# Fitting a minibinder to a phosphatase surface

A protein surface that mixes charged and nonpolar side chains poses an awkward problem. A binder gains by covering nonpolar groups, but it pays for any charge that it removes from water without supplying a partner. The site considered here, a stretch of helices and loops on 2-hydroxy-3-keto-5-methylthiopentenyl-1-phosphate phosphatase from an Elusimicrobiota bacterium, presented such a mixture.

Target sequence: MKLAIVTDFDGTITTRDVGDFLLLNFGLATQKEIDESYLPGIKIEEWMRKYFSRIKIVNIDEIKKVIKENIKIRDGFKEVIIKFQSMNMPFEVVSGGVDLYIEEVFKINSIKLSGYYGRFNDGNIEYDFLNEKITLSDFKAMRVKYYKNKGYKTIFCGDAANDYKAAKTADITFAELRLREMLEREYYKFHPLDDFKRVMEIVCFPI

Starting minibinder, 67 residues: MMTSSDVKRAFVDYYIEAPTLPDDNEELLEAFAEHMVARGEATGEDMARLIAENRARFDALFRRLGR

Here is the predicted structure of the unmutated complex.
Amino acid sequence: MKLAIVTDFDGTITTRDVGDFLLLNFGLATQKEIDESYLPGIKIEEWMRKYFSRIKIVNIDEIKKVIKENIKIRDGFKEVIIKFQSMNMPFEVVSGGVDLYIEEVFKINSIKLSGYYGRFNDGNIEYDFLNEKITLSDFKAMRVKYYKNKGYKTIFCGDAANDYKAAKTADITFAELRLREMLEREYYKFHPLDDFKRVMEIVCFPI
Amino acid sequence: MMTSSDVKRAFVDYYIEAPTLPDDNEELLEAFAEHMVARGEATGEDMARLIAENRARFDALFRRLGR
């Protein structure tokens, strides 16, 4: 069996949105400013440059400490990665988040994983896979389609409205939060994303 | 008349929605052009011109997509 996983990071791999949490924890954004990132039509890279760039004033060791103390990954996530890597099956992250915290979460949990996400450098945030014509929502779906076209049975895991296109493109969808609500309302077939043990059970079944 | 901005947006939509896509990038662009012509959204001449005018942008997109 030839499987590929494309997954969101914040609220999907992690049990909470890490970017939002860091801004709130360090008093760098109000809840109202964070809520703007979820409005229709928002360009996440512009929002990240405007608000998340503020994290540059915080010492990196303090950021790492806060991540270690407060950020959890969902149960079973490491087990799915180990299984996919042992079978040389693609497993990748596509996220509006940034390396500053994504790679720190991976380091803390001894995870080595490729992906597409932003790069943070002293307040500058770059998404080399996006531009004014390709939204994050588009790119997530295009990565799923890439694997589907290569003959993989595709799995998408997500939790937000910008995951909707990818969810509708994948062969199997695991959804939580806003994404789950959207798919339920249109009676679209999906699996609840409670943890990655469910992902293992459903997709790692024998040939 | 379809613009350069329109053609890139149309390609993204085609890529996501098409049932199958050629593995070869030249064949992919040809299939995209044929799709637009079949829908009556552009002529073959317009598609050839727009793809040529935007070729560097398509090549960059393909690199970002891992193609």

All structures and binding outcomes here were computed by a structure prediction model, not measured. Each mutant was made from the best design so far and compared with it, beginning with a design that the model could not place confidently on the target.

## The binder's first and third helices

With Y15F in helix 1 of the binder, affinity was predicted to fall. The mutation removed only a hydroxyl, but neither version had a reliable placement, so no contact could explain the loss. Y15 stayed.

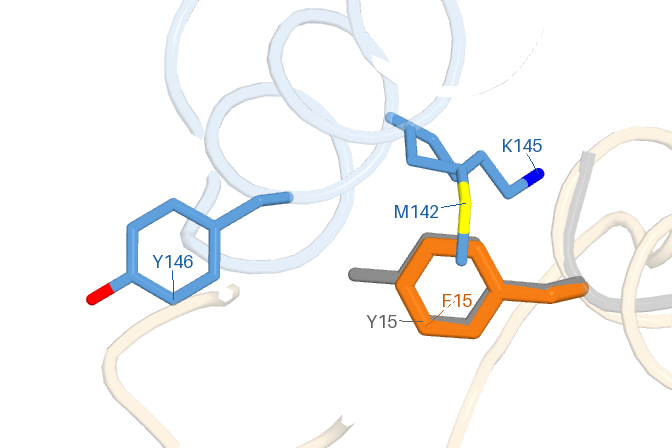
Binder mutation Y15F with target M142, K145 and Y146; in the close-ups, the old side chain is gray, the new one orange and target residues blue. Each close-up shows one of several predicted models, with close polar atoms joined by dashes; the description keeps to bonds found in a majority of the models.

According to the model, R57W in helix 3 likely enhanced binding greatly. The binder now took up a defined position, with W57 against K133 and I134 in a target loop. A broad indole plausibly suited the isoleucine and the lysine's carbon chain better than another positive charge did. W57 was carried forward.

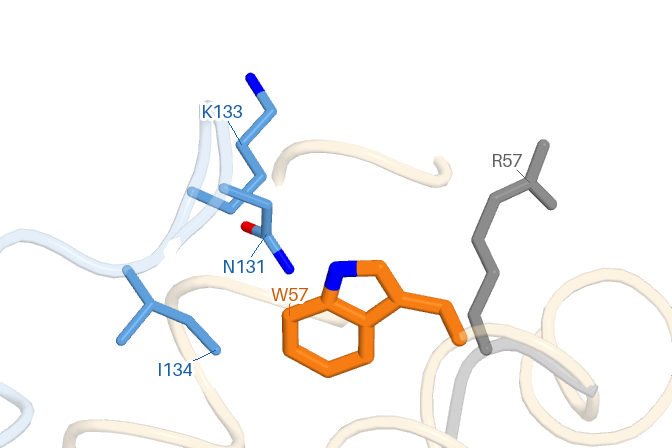
R57W with target N131, K133 and I134.

In the presence of L61F, one turn further along helix 3, predicted binding appeared diminished. Both side chains lay against target I134 and M142. Elsewhere, binder R9 gained a hydrogen bond to the target's K133 backbone and binder I16 met target D138, but binder V12 lost target M142. The larger ring may have disturbed the fit of helix 1, and L61 stayed.

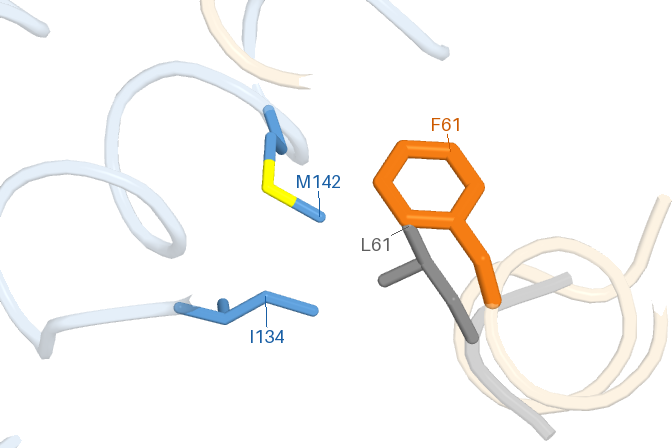
L61F with target I134 and M142.

## Along the target's helical face

The A18L variant's computed affinity decreased sharply. Binder A18, in the loop after helix 1, had hydrogen-bonded through its backbone to target K145, whereas the mutant could not be placed reliably. Leucine was perhaps too bulky for this turn, and it was dropped.

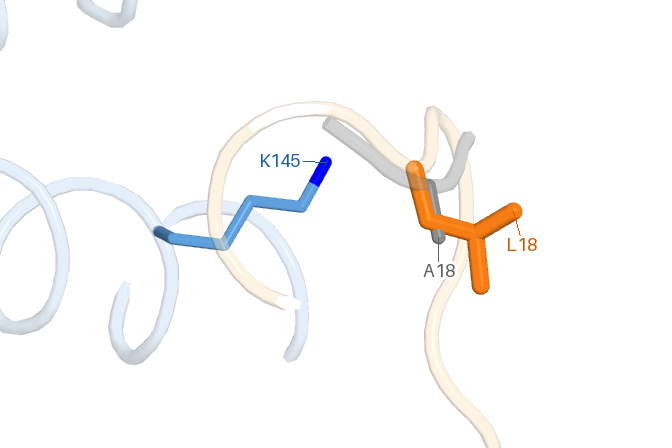
A18L with target K145.

The binder with Y15M was expected to bind far less avidly than the best design so far. Y15 had rested on target M142 and K145, with a backbone hydrogen bond to the latter. Methionine left the model unsure where the binder sat, suggesting that a flexible chain could not replace the flat phenol. Tyrosine was kept.

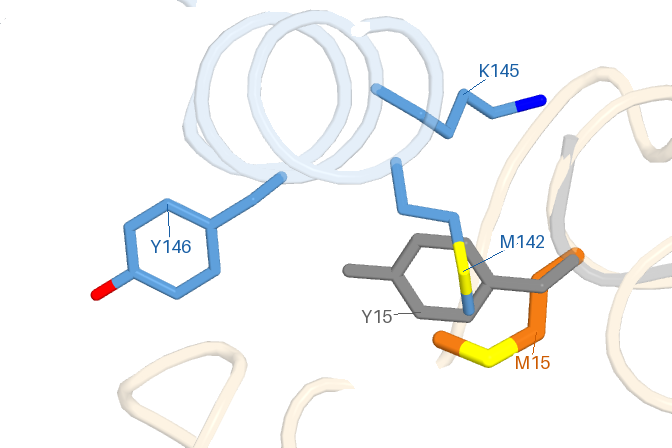
Y15M laid onto the earlier design's pose, with target M142, K145 and Y146.

Mutant L65F, in helix 3, showed diminished binding in the model. Leucine had covered target F139 and M142. Phenylalanine also reached target R143 and Y146 and kept the backbone hydrogen bond to R143. Touching more residues was thus no guarantee of a better fit, and the contacts alone did not explain the loss. L65 remained.

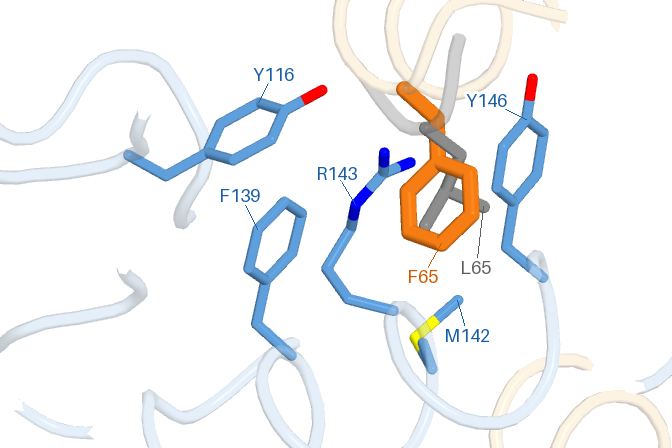
L65F with target Y116, F139, M142, R143 and Y146.

When the binder carried L61R, its predicted affinity fell steeply. Leucine's packing on target I134 and M142 gave way to an uncertain placement of the whole binder. Burying a charge against those nonpolar side chains was probably too costly, and L61 again stayed.

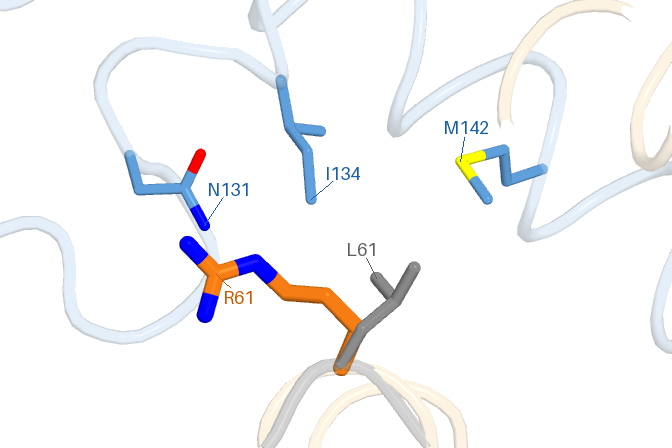
L61R laid onto the earlier design's pose, with target N131, I134 and M142.

By the model's account, I16M in helix 1 likely diminished binding. Methionine kept isoleucine's contacts with target A141, M142 and K145 and added packing on K145 and T169. However, target D138 lost both its salt bridge with binder R9 and its contact with binder V12, while R9 approached the like charge of target K133. These changes may have outweighed a new hydrogen bond from binder Y15 to the target's M142 backbone. I16 was retained.

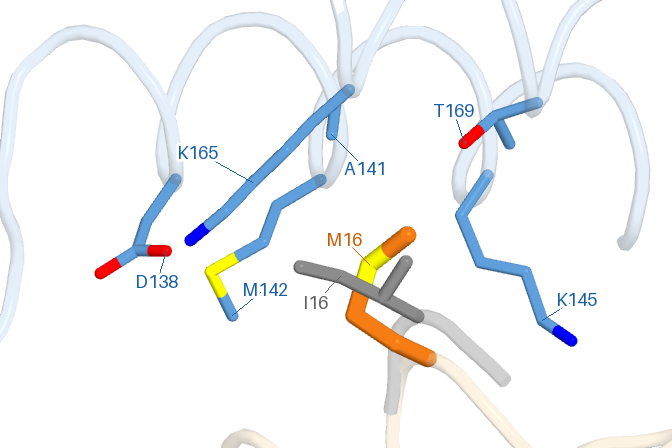
I16M with target D138, A141, M142, K145 and T169.

In the presence of E17Q, at the end of helix 1, modelled binding appeared unaffected. Both residues only grazed target K145, so the glutamate's charge seemed to contribute little. The best design so far kept E17.

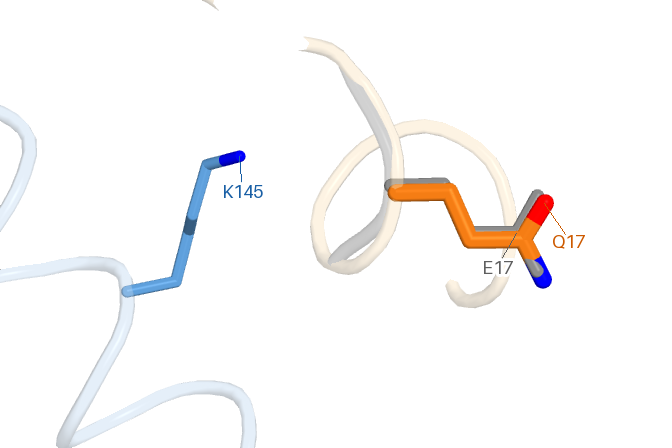
E17Q with target K145.

The A18S variant's predicted affinity was maintained. Serine preserved the backbone hydrogen bond to target K145. Set beside A18L, this suggested that small size mattered more than polarity at this loop position. The mutation was not adopted.

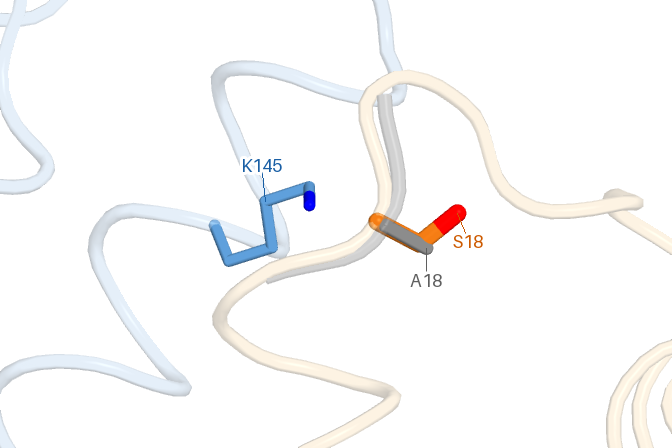
A18S with target K145.

## The binder's C-terminal end

The binder with R64I, in helix 3, was expected to bind more avidly than the best design so far. Arginine had lain against target D128 and F129 and hydrogen-bonded to the D128 backbone. Isoleucine gave up D128 and touched both F129 and F139, while its backbone still bonded to target Y116. A compact hydrocarbon beside two aromatic rings was apparently worth more than the lost polar contact. I64 was carried forward.

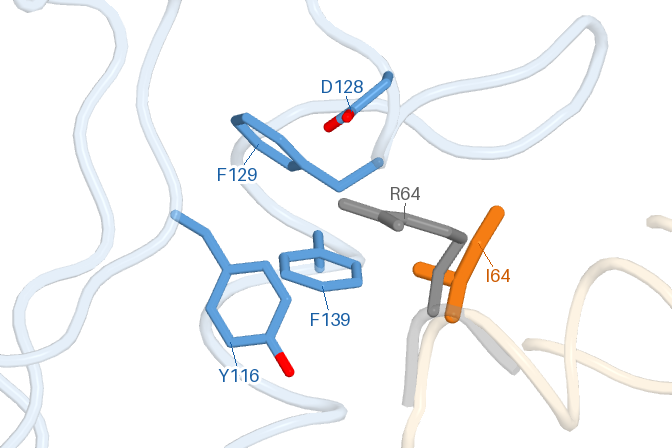
R64I with target Y116, D128, F129 and F139.

From what the model said, R67Y at the binder's last residue likely enhanced binding greatly. Both side chains leaned on target Y146. Farther away, binder R9 gained a hydrogen bond to the target's K133 backbone, and binder V12 reached target I134. Aromatic pairing, removal of a positive charge from a lysine-rich area, or better seating of helix 1 could each have helped. Y67 joined W57 and I64.

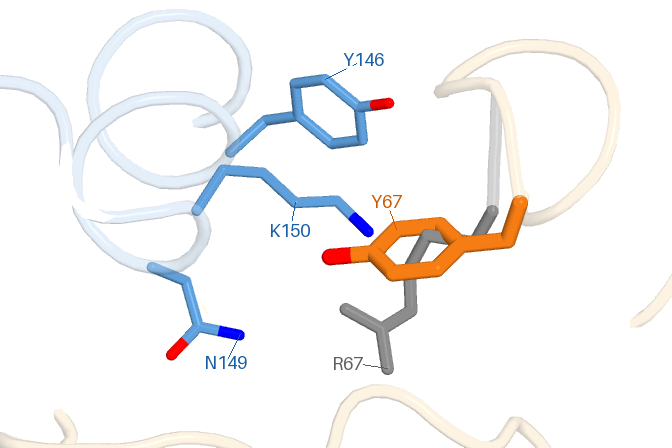
R67Y with target Y146, N149 and K150.

With G66D in the terminal loop, predicted binding appeared unaffected. Glycine and aspartate both merely brushed target Y146. Binder Y67 lost its packing on that ring at no evident cost, a caution against crediting the previous gain to this contact alone. G66 stayed.

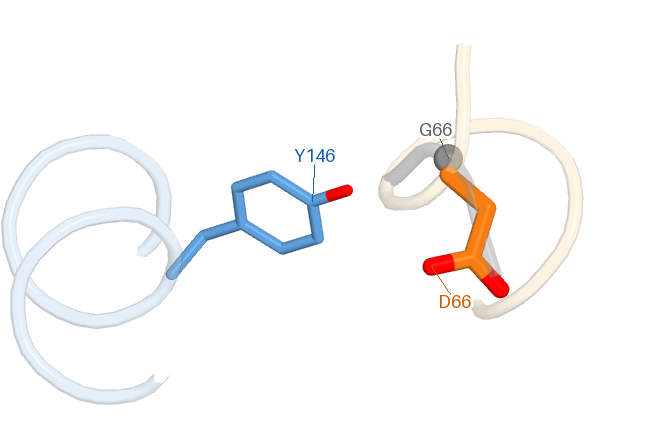
G66D with target Y146.

## Across the paired helices

The E17D variant's computed affinity held steady. The shorter acid, like glutamate and glutamine, scarcely reached target K145, as would suit a position at the rim of the interface. E17 was left in place.

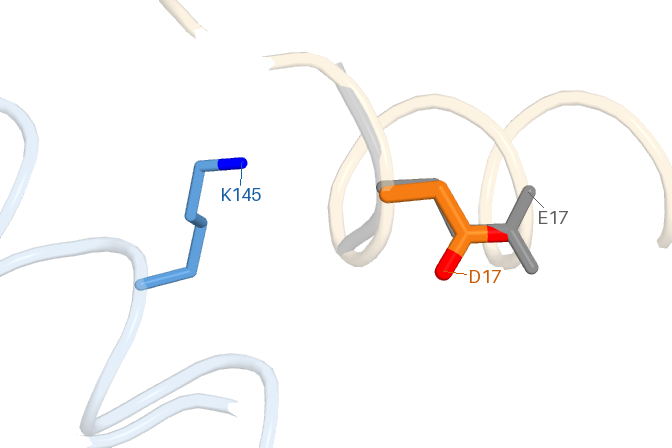
E17D with target K145.

The binder with V12E, in helix 1, was predicted to bind far less avidly than the best design so far. Valine had sat against target I134 and D138. Glutamate touched I134 and M142 but brought its negative charge close to D138. Binder R9 moved away from the like charge of target K165, yet also lost its salt bridge to D138 and its hydrogen bond to the K133 backbone. Repulsion between the acids probably disrupted this network, and V12 was kept.

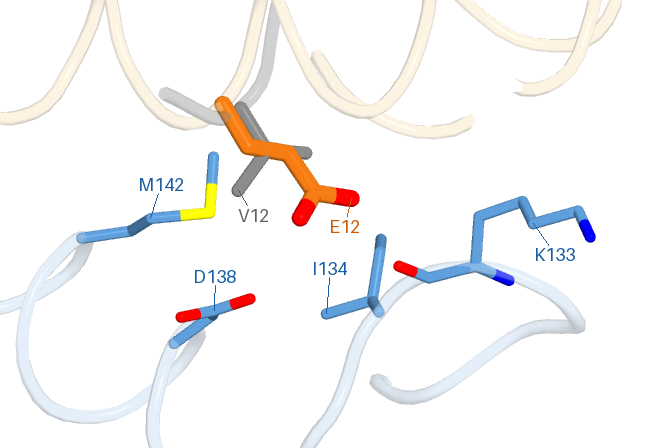
V12E with target K133, I134, D138 and M142.

Mutant L65R showed greatly diminished binding in the model. Arginine lost leucine's packing on target F139 and M142, leaving only hydrogen bonds from its backbone to target Y116 and R143. Binder I64 exchanged its own hydrogen bond to Y116 for packing, and binder W57 gained one to target N131. These rearrangements seemingly could not repay the lost nonpolar contact, so L65 stayed.

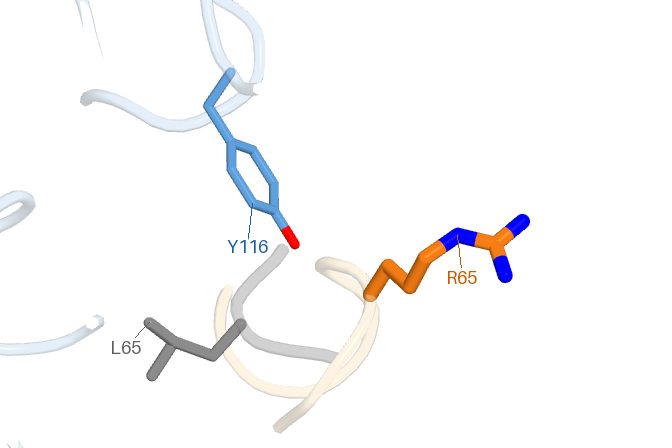
L65R with target Y116, the old binder laid onto the new pose.

When the binder carried the reversion I64R, its affinity was predicted to fall. Arginine recovered its contacts with target D128 and gave up F139. The preference for isoleucine therefore held with Y67 present as well, and I64 was retained.

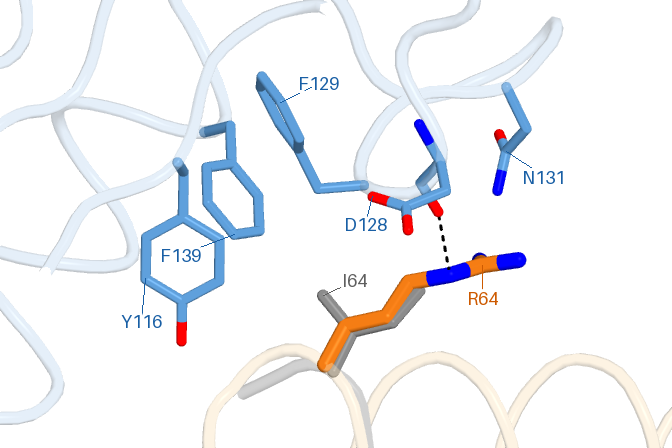
I64R with target Y116, D128, F129, N131 and F139.

## The interface as a whole

The best design overall combined R57W, R64I and R67Y. It had a confidently modelled interface and was predicted to bind far better than the start.

Final sequence: MMTSSDVKRAFVDYYIEAPTLPDDNEELLEAFAEHMVARGEATGEDMARLIAENRAWFDALFRILGY

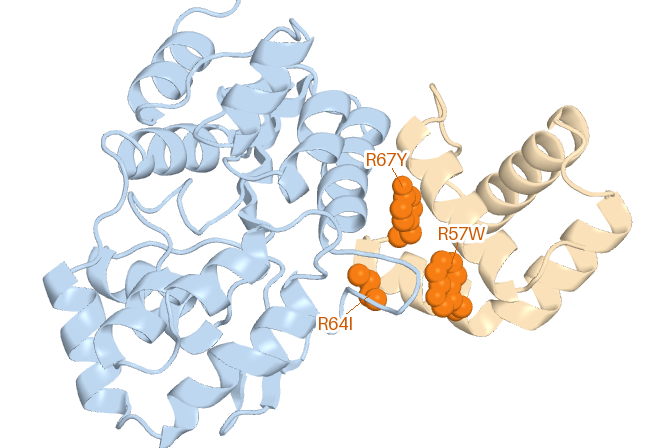
The final complex, with the target pale blue, the binder pale orange and the side chains from R57W, R64I and R67Y as orange spheres.

The predictions favored a nonpolar face on binder helix 3: tryptophan at 57 against target N131 and I134, leucines at 61 and 65 over I134, F139 and M142, and isoleucine at 64 beside F129 and F139. Just beyond it, they favored tyrosine at 67, near target Y146. Arginine fared worse at all five positions, and phenylalanine was a poorer choice than either leucine.

On binder helix 1, the predictions favored keeping the branched V12 and I16 and the full phenol of Y15, followed by a small residue at 18, where the backbone helped to hold target K145. Binder K8 and R9 formed modelled salt bridges with target E132 and D138, although neither was tested by mutation. Binder positions 17 and 66 tolerated the polar substitutions tried. The changes to avoid most were an acid at 12, methionine at 15, bulk at 18 and a positive charge on the nonpolar face.